Scientist: An arginine on one strand of the target, a YjfA family protein from Bacillales, meets both a binding loop and the framework of this nanobody.

The target is: MSSIIVTFGLWNNQVYAESHSYDGKSPYYNGCANSAVTKDKKWIDSVSYVELKFSTTCKTAWAKVTITQPAIYNHEADARIVRETDGKAYTCDSPEGNGVVNKGQTSCYTPMVYDFDPRRAQAQGIHAIPNSDAYNKAVTIWY

The starting binder is: QVQLVESGGGLVQPGRSLRLSCAASGYIFFLIEMAWYRQAPGKQRELVASILSPRGINYADSVKGRFTISRDNGKNTVYLQMNSLKPEDTAVYYCNVVNTNYWGQGTQVTVSS

The predicted pose of the binder on its target:
Amino acid sequence: MSSIIVTFGLWNNQVYAESHSYDGKSPYYNGCANSAVTKDKKWIDSVSYVELKFSTTCKTAWAKVTITQPAIYNHEADARIVRETDGKAYTCDSPEGNGVVNKGQTSCYTPMVYDFDPRRAQAQGIHAIPNSDAYNKAVTIWY
Amino acid sequence: QVQLVESGGGLVQPGRSLRLSCAASGYIFFLIEMAWYRQAPGKQRELVASILSPRGINYADSVKGRFTISRDNGKNTVYLQMNSLKPEDTAVYYCNVVNTNYWGQGTQVTVSS
Repeated sequence: MSSIIVTFGLWNNQVYAESHSYDGKSPYYNGCANSAVTKDKKWIDSVSYVELKFSTTCKTAWAKVTITQPAIYNHEADARIVRETDGKAYTCDSPEGNGVVNKGQTSCYTPMVYDFDPRRAQAQGIHAIPNSDAYNKAVTIWY
Repeated sequence: QVQLVESGGGLVQPGRSLRLSCAASGYIFFLIEMAWYRQAPGKQRELVASILSPRGINYADSVKGRFTISRDNGKNTVYLQMNSLKPEDTAVYYCNVVNTNYWGQGTQVTVSS
């Protein structure tokens, strides 16, 4: 894939490139999840919610979807993290995520995107509607 | 706004396969239902397949068992795998966000017999 060429200013090394070494890494890489905080939480429906997680030490964001009871369907829930500046995105099923929420499971998480200012990221979540081919959906704020 | 770009069309012999791609832009891709339509000369545009998720896939009867729609939500891309192509599948294929006026420019598929 093409890289964005980065021009560094004289005063501070700001990274303008779309890629960062933490992009696509598990939240557990380099201890990032140890400082995880929830920046926003949105209910998808009465039994499921999506969280925008942020590592204060790594300055990374990821999405986590949770259902309150073990899933009764395969692919019952999924999450996506998306970075505003370049559109970089991952889902639970991306490499370094832990897979979509399948039968018997209650949650899944995505890999991280680097989310240090001025970047922002949004978490998106879906949860299956019973007896339907459709999904309920929610998105968080941009952080 | 969502922009859609189809690719992968071409000229193929009956019985062969093609894979179409629809690259989409936009932050809401994960949340929207995507579809492939086709339009043969002199005919109305018709739905071929639609997808929201692996559980939310629909096919036209004429393509069931031969075509497979899929999506890669990390790449904002929808695919149409077309196997066992027939001359009747000859058409311009369009990618669309379901229930909107967001359409791609189309890609020509020609199955010669």

With each chain numbered sequentially, not by an antibody scheme, how do they meet?

Colleague: All structures and binding effects here are computed, not measured. That arginine, Arg80, hydrogen-bonds with the binder's Tyr27 in CDR1 and its framework Asn73 and Asn76. CDR1 lies mainly against the target's strands, while CDR2 reaches the target's His75, Ser132 and Tyr135. Each design is compared with the reference, the best so far, initially the starting binder.

Scientist: Does F30W+L31Q+S53R favour or disfavour binding?

Colleague: It strongly disfavours predicted binding. In CDR1, Phe30 nestles among the target's Asp78, Ala79, Arg80, Thr91, Gln124, Gly125 and Ile126, and Leu31 rests against the target's Gln124 and Lys137. CDR2's Ser53 meets target Tyr135. The edited binder cannot be placed reliably, so its contacts are unknown. Tryptophan may overfill the phenylalanine site, but any of these edits could be responsible.

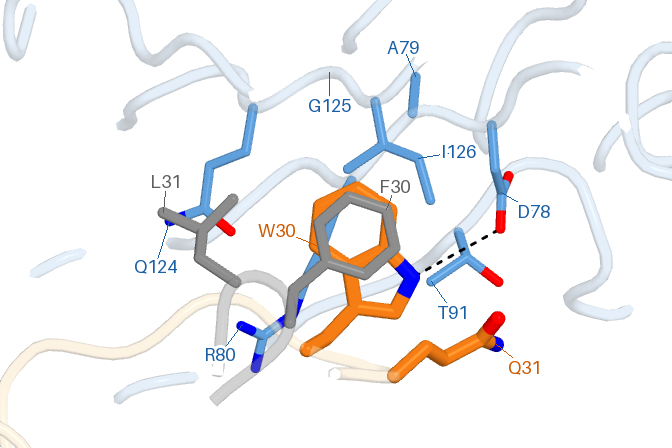
F30W+L31Q near target Asp78, Arg80 and Ile126, with old side chains gray, new ones orange and target residues blue. Each close-up shows one of several predicted models, with close polar atoms joined by dashes; a bond that most other predictions lack is treated as absent in the text.

Scientist: Does L31R+L52S+P54G reduce the binder's affinity?

Colleague: Yes, predicted affinity falls sharply, and no clear binding mode remains. Arginine puts positive charge beside target Lys137, which may repel it. In CDR2, serine shortens Leu52, which only grazes the target, and glycine removes the proline ring that leans on target His75.

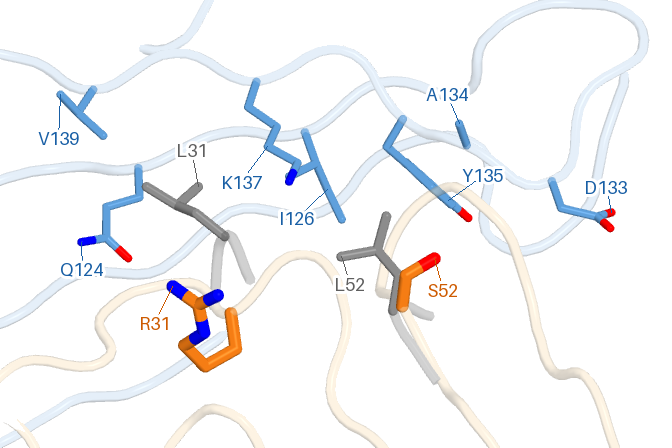
L31R+L52S, overlaid on the reference pose, near target Tyr135 and Lys137.

Scientist: Does binding get worse or better with L31V+L52T+G56A?

Colleague: Much worse, the prediction says, with no dependable placement. Valine keeps binder position 31 hydrophobic but may fall short of target Lys137. The CDR2 edits alter residues with only faint contacts, though losing glycine could restrict the loop.

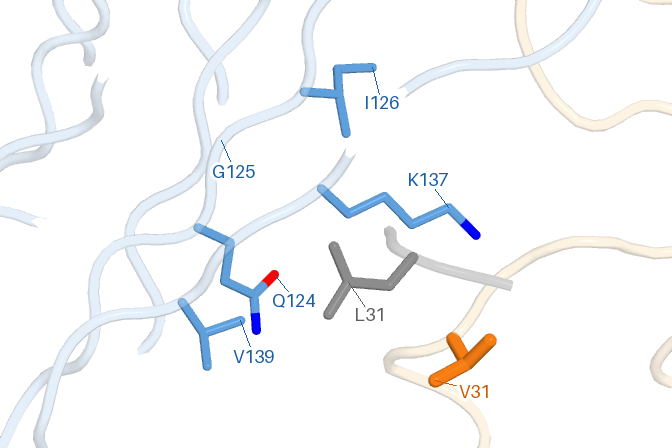
L31V, overlaid on the reference pose, near target Gln124 and Lys137.

Scientist: Is F30A+S53N+P54Y favourable for binding?

Colleague: It is predicted to be very unfavourable. Alanine removes the ring that spans the target's strands, while larger residues replace those facing target Tyr135 and His75. Lost packing is a plausible cause, though the new arrangement is unresolved.

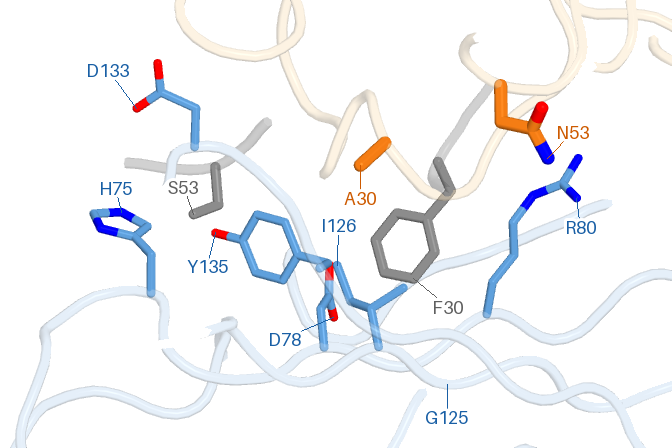
F30A+S53N near target Arg80, Ile126 and Tyr135.

Scientist: Does L52R+P54V lower affinity?

Colleague: No, it raises predicted affinity, and this design becomes the reference. Binder Leu52 only brushes the target's Ala134, Tyr135 and Lys137, whereas Arg52 settles against Ala134. Valine keeps proline's contact with target His75. Arginine's long aliphatic stem may supply useful packing, but neither edit can be credited alone.

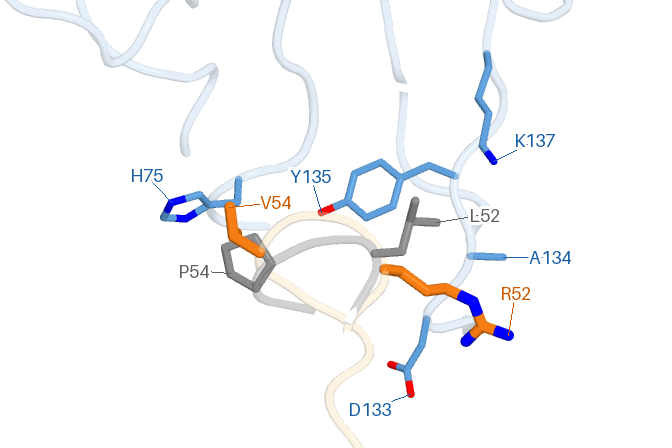
L52R+P54V near target His75, Ala134 and Tyr135.

Scientist: From there, is binding worse or better with Y27R+L31I?

Colleague: Far worse, as modelled. Binder Tyr27 lies against the target's Glu84 and Trp142 and hydrogen-bonds to the Glu84 backbone. Arginine lacks its aromatic ring, and isoleucine reshapes the side chain now touching target Lys137 and Val139. Either might explain why no convincing complex emerges.

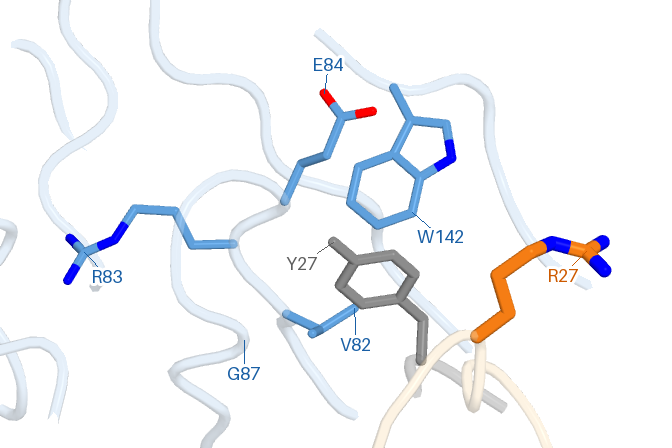
Y27R, overlaid on the reference pose, near target Glu84 and Trp142.

Scientist: Does R52L+V54P+G56R favour or disfavour binding?

Colleague: It favours predicted binding and becomes the reference. Where Gly56 hardly reaches target Asp133, Arg56 lies against it and forms a salt bridge. The restored Leu52 and Pro54 meet target Tyr135 and His75. Elsewhere, binder Phe30 gains contact with target Thr91 and binder Arg55 with His75, while Leu31 loses target Val139. The reversions leave G56R as the only difference from the start, suggesting that the charge pairing helps.

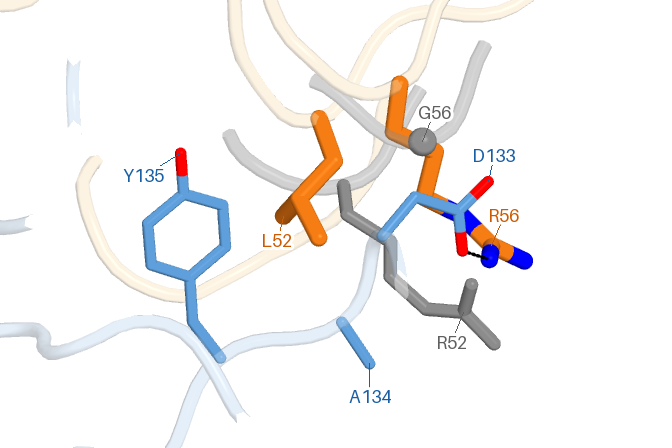
R52L+G56R near target Asp133, Ala134 and Tyr135.

Scientist: Does G26T+F30R reduce affinity?

Colleague: Yes, the computed loss is large. Gly26 in CDR1 has no steady contact, but Phe30 sits in a broad patch. Although target Asp78 offers arginine a possible partner, no trustworthy fit appears, perhaps because burying a charge there costs too much.

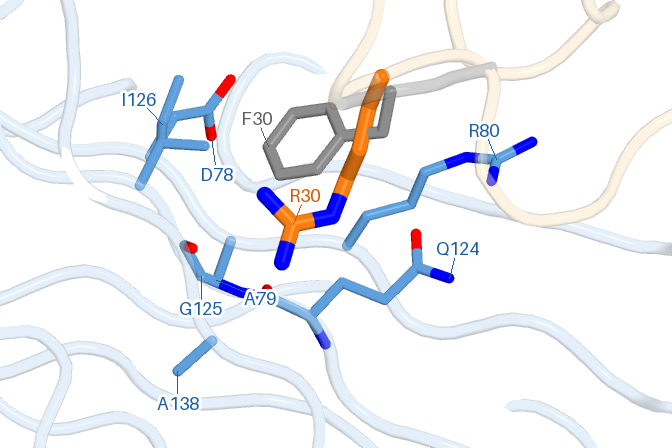
F30R, overlaid on the reference pose, near target Asp78, Arg80 and Ile126.

Scientist: Is binding worse or better with G26Y+L31W+P54N?

Colleague: It is expected to be much worse. Binder Leu31 holds target Lys137 through both packing and a backbone hydrogen bond, and bulky tryptophan could displace that backbone. Tyrosine adds more bulk to CDR1, and asparagine replaces the proline beside target His75. Where they would sit is uncertain.

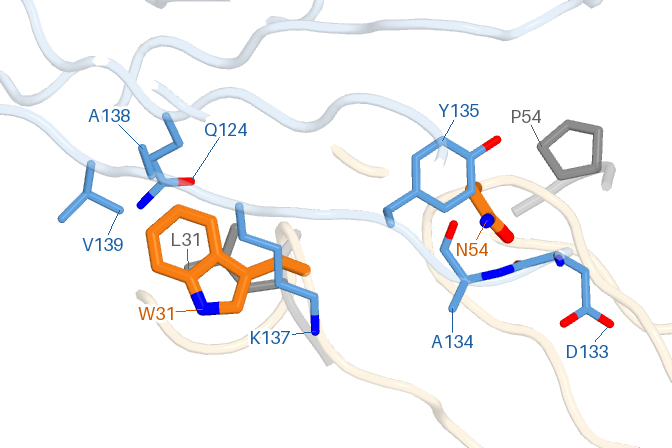
L31W+P54N, overlaid on the reference pose, near target Tyr135, Lys137 and Val139.

Scientist: Does Y27L+F30E+S53Q help or hinder binding?

Colleague: It greatly hinders modelled binding, leaving no settled interface. CDR1 loses both contacting aromatic rings, and glutamate would bring negative charge near target Asp78. Binder Ser53 hydrogen-bonds to target Tyr135 in this reference, and glutamine may be too long to do likewise.

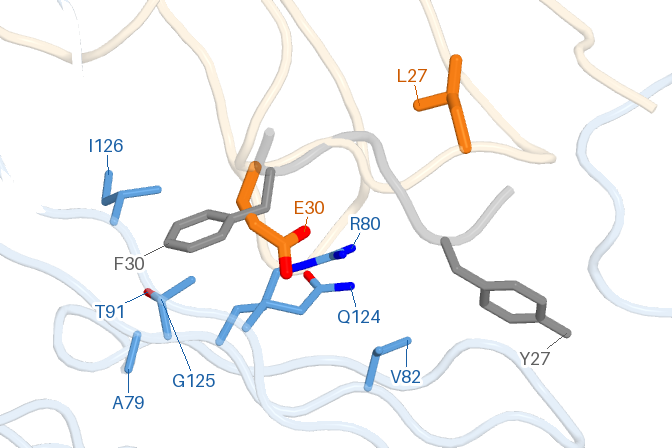
Y27L+F30E, overlaid on the reference pose, near target Arg80, Val82 and Ile126.

Scientist: Does F29L+L52R+R56Y weaken affinity?

Colleague: Yes, severely, in the prediction. Tyrosine cannot keep the salt bridge to target Asp133. Phe29 only skims target Arg80 but might support the shape of CDR1. Arg52 appears in an earlier improvement, so it is a less obvious suspect, though there is no reliable structure to settle that.

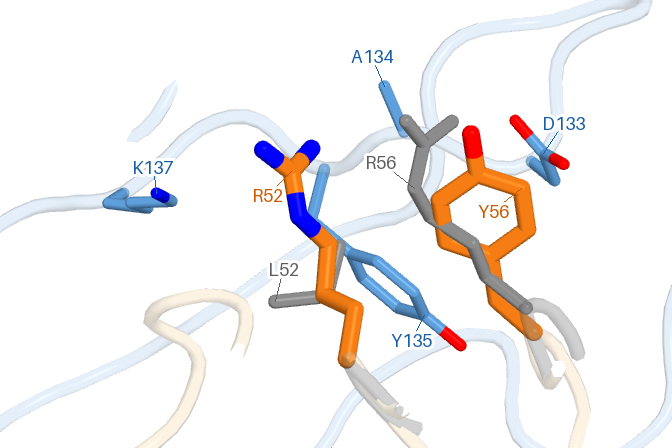
L52R+R56Y, overlaid on the reference pose, near target Asp133 and Tyr135.

Scientist: Does G26F+F29Y+L31P make binding worse or better?

Colleague: Predicted binding is far worse, and the binder's position is unclear. Binder residues 26 and 29 have little direct contact to lose. Proline, however, constrains the backbone and lacks an amide hydrogen, so it could disturb the hydrogen bond to target Lys137.

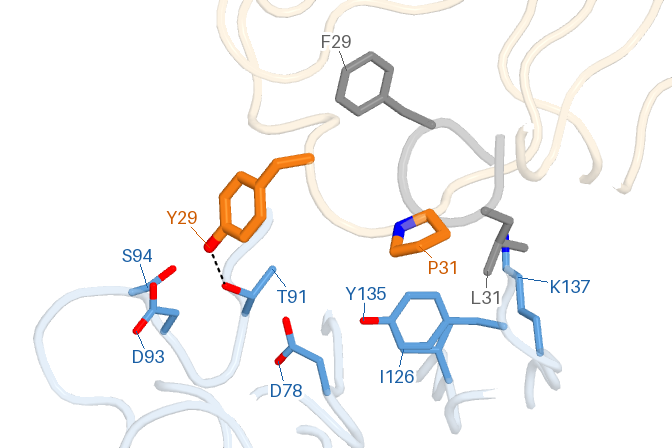
F29Y+L31P near target Asp78, Ile126 and Lys137.

Scientist: Is binding favoured or disfavoured by L52T+S53V?

Colleague: Heavily disfavoured, by prediction. Both original residues rest against target Tyr135, and the variant finds no definite fit. Valine lacks serine's hydrogen-bonding hydroxyl, and threonine offers less hydrophobic surface than leucine, so both may loosen the hold on that ring.

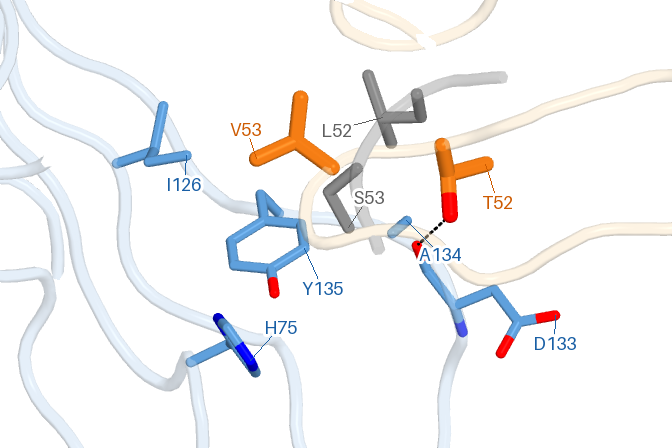
L52T+S53V near target His75, Ala134 and Tyr135.

Scientist: Does I28L+L31R reduce affinity?

Colleague: Yes, expected affinity drops steeply. I28L is a conservative change at a CDR1 position without lasting target contact, so suspicion falls on arginine beside target Lys137. That remains an inference, since the new contacts cannot be assigned.

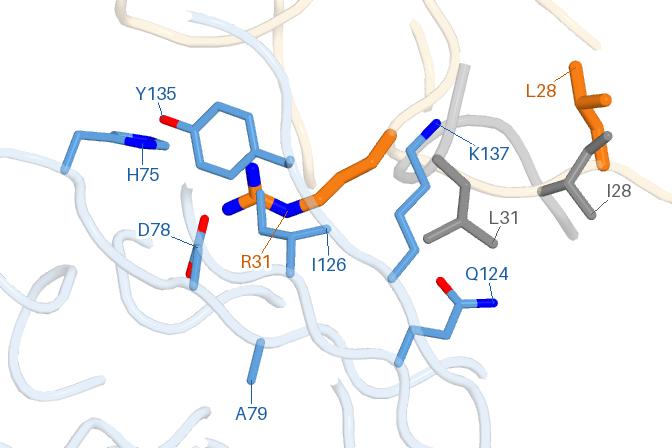
I28L+L31R, overlaid on the reference pose, near target Gln124, Ile126 and Lys137.

Scientist: Is binding worse or better with F29L+L31R+E33K?

Colleague: Much worse, as computed, with no credible arrangement. Arginine again replaces the leucine against target Lys137. Binder Phe29 and Glu33 hardly engage the target, but E33K makes CDR1 still more positive, which may suit a surface bearing Arg80 and Lys137 poorly.

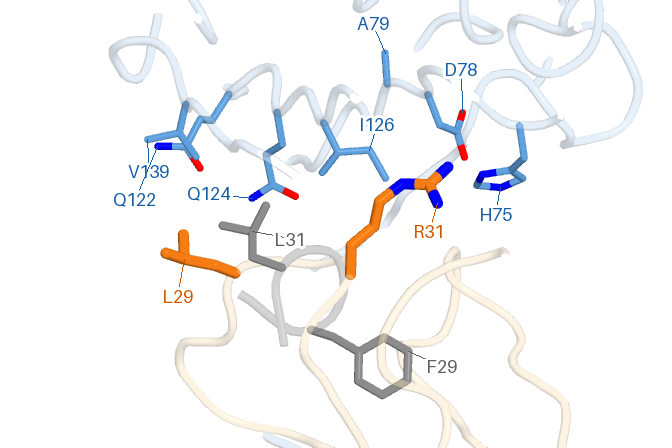
F29L+L31R, overlaid on the reference pose, near target Asp78, Gln124 and Val139.

Scientist: Does L52R+S53V+R55L favour or disfavour binding?

Colleague: It strongly disfavours predicted binding. Binder Arg55 lies against target His75 and hydrogen-bonds to the target's Ser132 backbone, a bond leucine's side chain cannot make. The other edits change both residues against target Tyr135. Together these losses may explain why the binder has no clear placement.

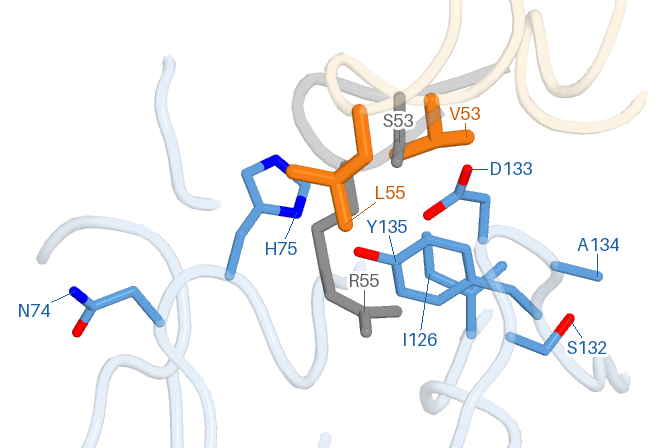
S53V+R55L near target His75, Ser132 and Tyr135.

Scientist: Does G26N+S53K lower affinity?

Colleague: Yes, modelled affinity is far lower, and the interface is undefined. Lysine may be too long for the spot where serine bonds to target Tyr135. Binder Gly26 has no stable contact, but its backbone flexibility could matter too.

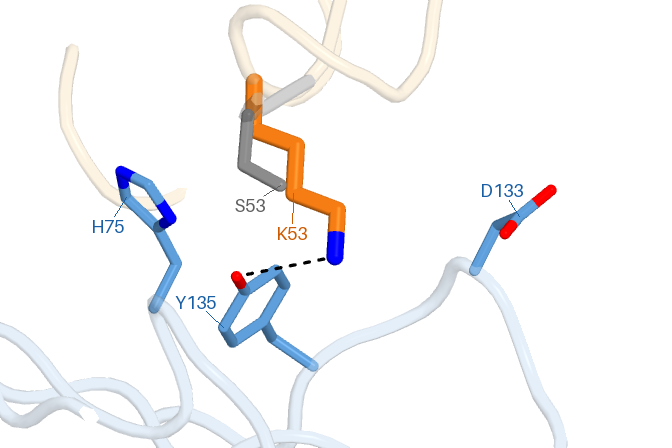
S53K near target His75, Asp133 and Tyr135.

Scientist: Does binding get worse or better with Y27W+S53R?

Colleague: Far worse, according to the prediction. Tryptophan stays aromatic but lacks tyrosine's hydroxyl, the likely link to the target's Glu84 backbone, and arginine may crowd target Tyr135. No firm structure emerges to separate these effects.

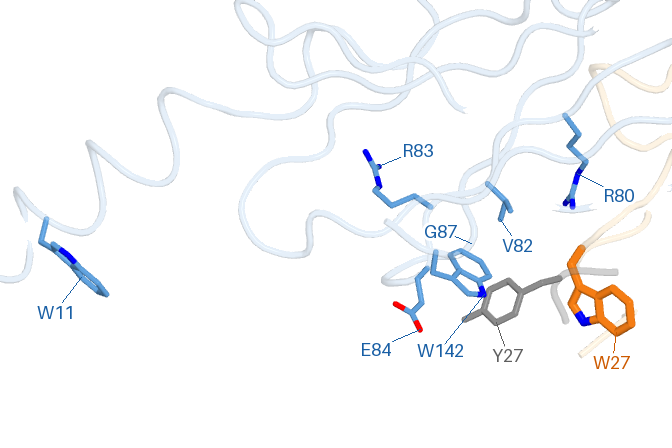
Y27W near target Val82, Glu84 and Trp142.

Scientist: Which design is best overall?

Colleague: The starting binder with G56R alone. It has a confidently modelled interface and is predicted to bind far better than the start.

Its sequence is: QVQLVESGGGLVQPGRSLRLSCAASGYIFFLIEMAWYRQAPGKQRELVASILSPRRINYADSVKGRFTISRDNGKNTVYLQMNSLKPEDTAVYYCNVVNTNYWGQGTQVTVSS

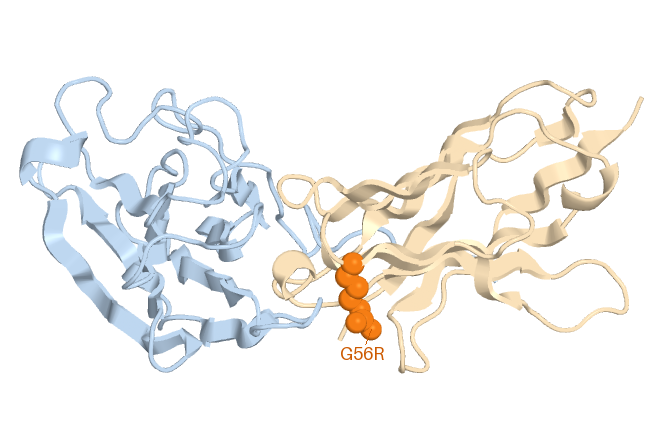
The whole final complex, with the target pale blue, the binder pale orange and the G56R side chain as orange spheres.

Scientist: What does this target want from a binder?

Colleague: In CDR1, the predictions favour tyrosine at 27 against the target's Glu84 and Trp142, phenylalanine at 30 across its strands, and leucine at 31 against its Lys137. The framework's Asn73 and Asn76 add hydrogen bonds to target Arg80.

In CDR2, they favour a small hydrogen-bonding serine at 53 beside target Tyr135, arginine at 55 reaching target His75 and Ser132, and arginine at 56 pairing with target Asp133. Positions 52 and 54 show some latitude, accepting leucine with proline or, alongside Gly56, arginine with valine.

The predictions argue against replacing binder residues 27, 30, 31 or 53, even with similar side chains, though those replacements always come with other edits, so individual blame is uncertain. They favour positive charge placed where it meets target Asp133, and suggest avoiding it beside the target's Arg80 and Lys137.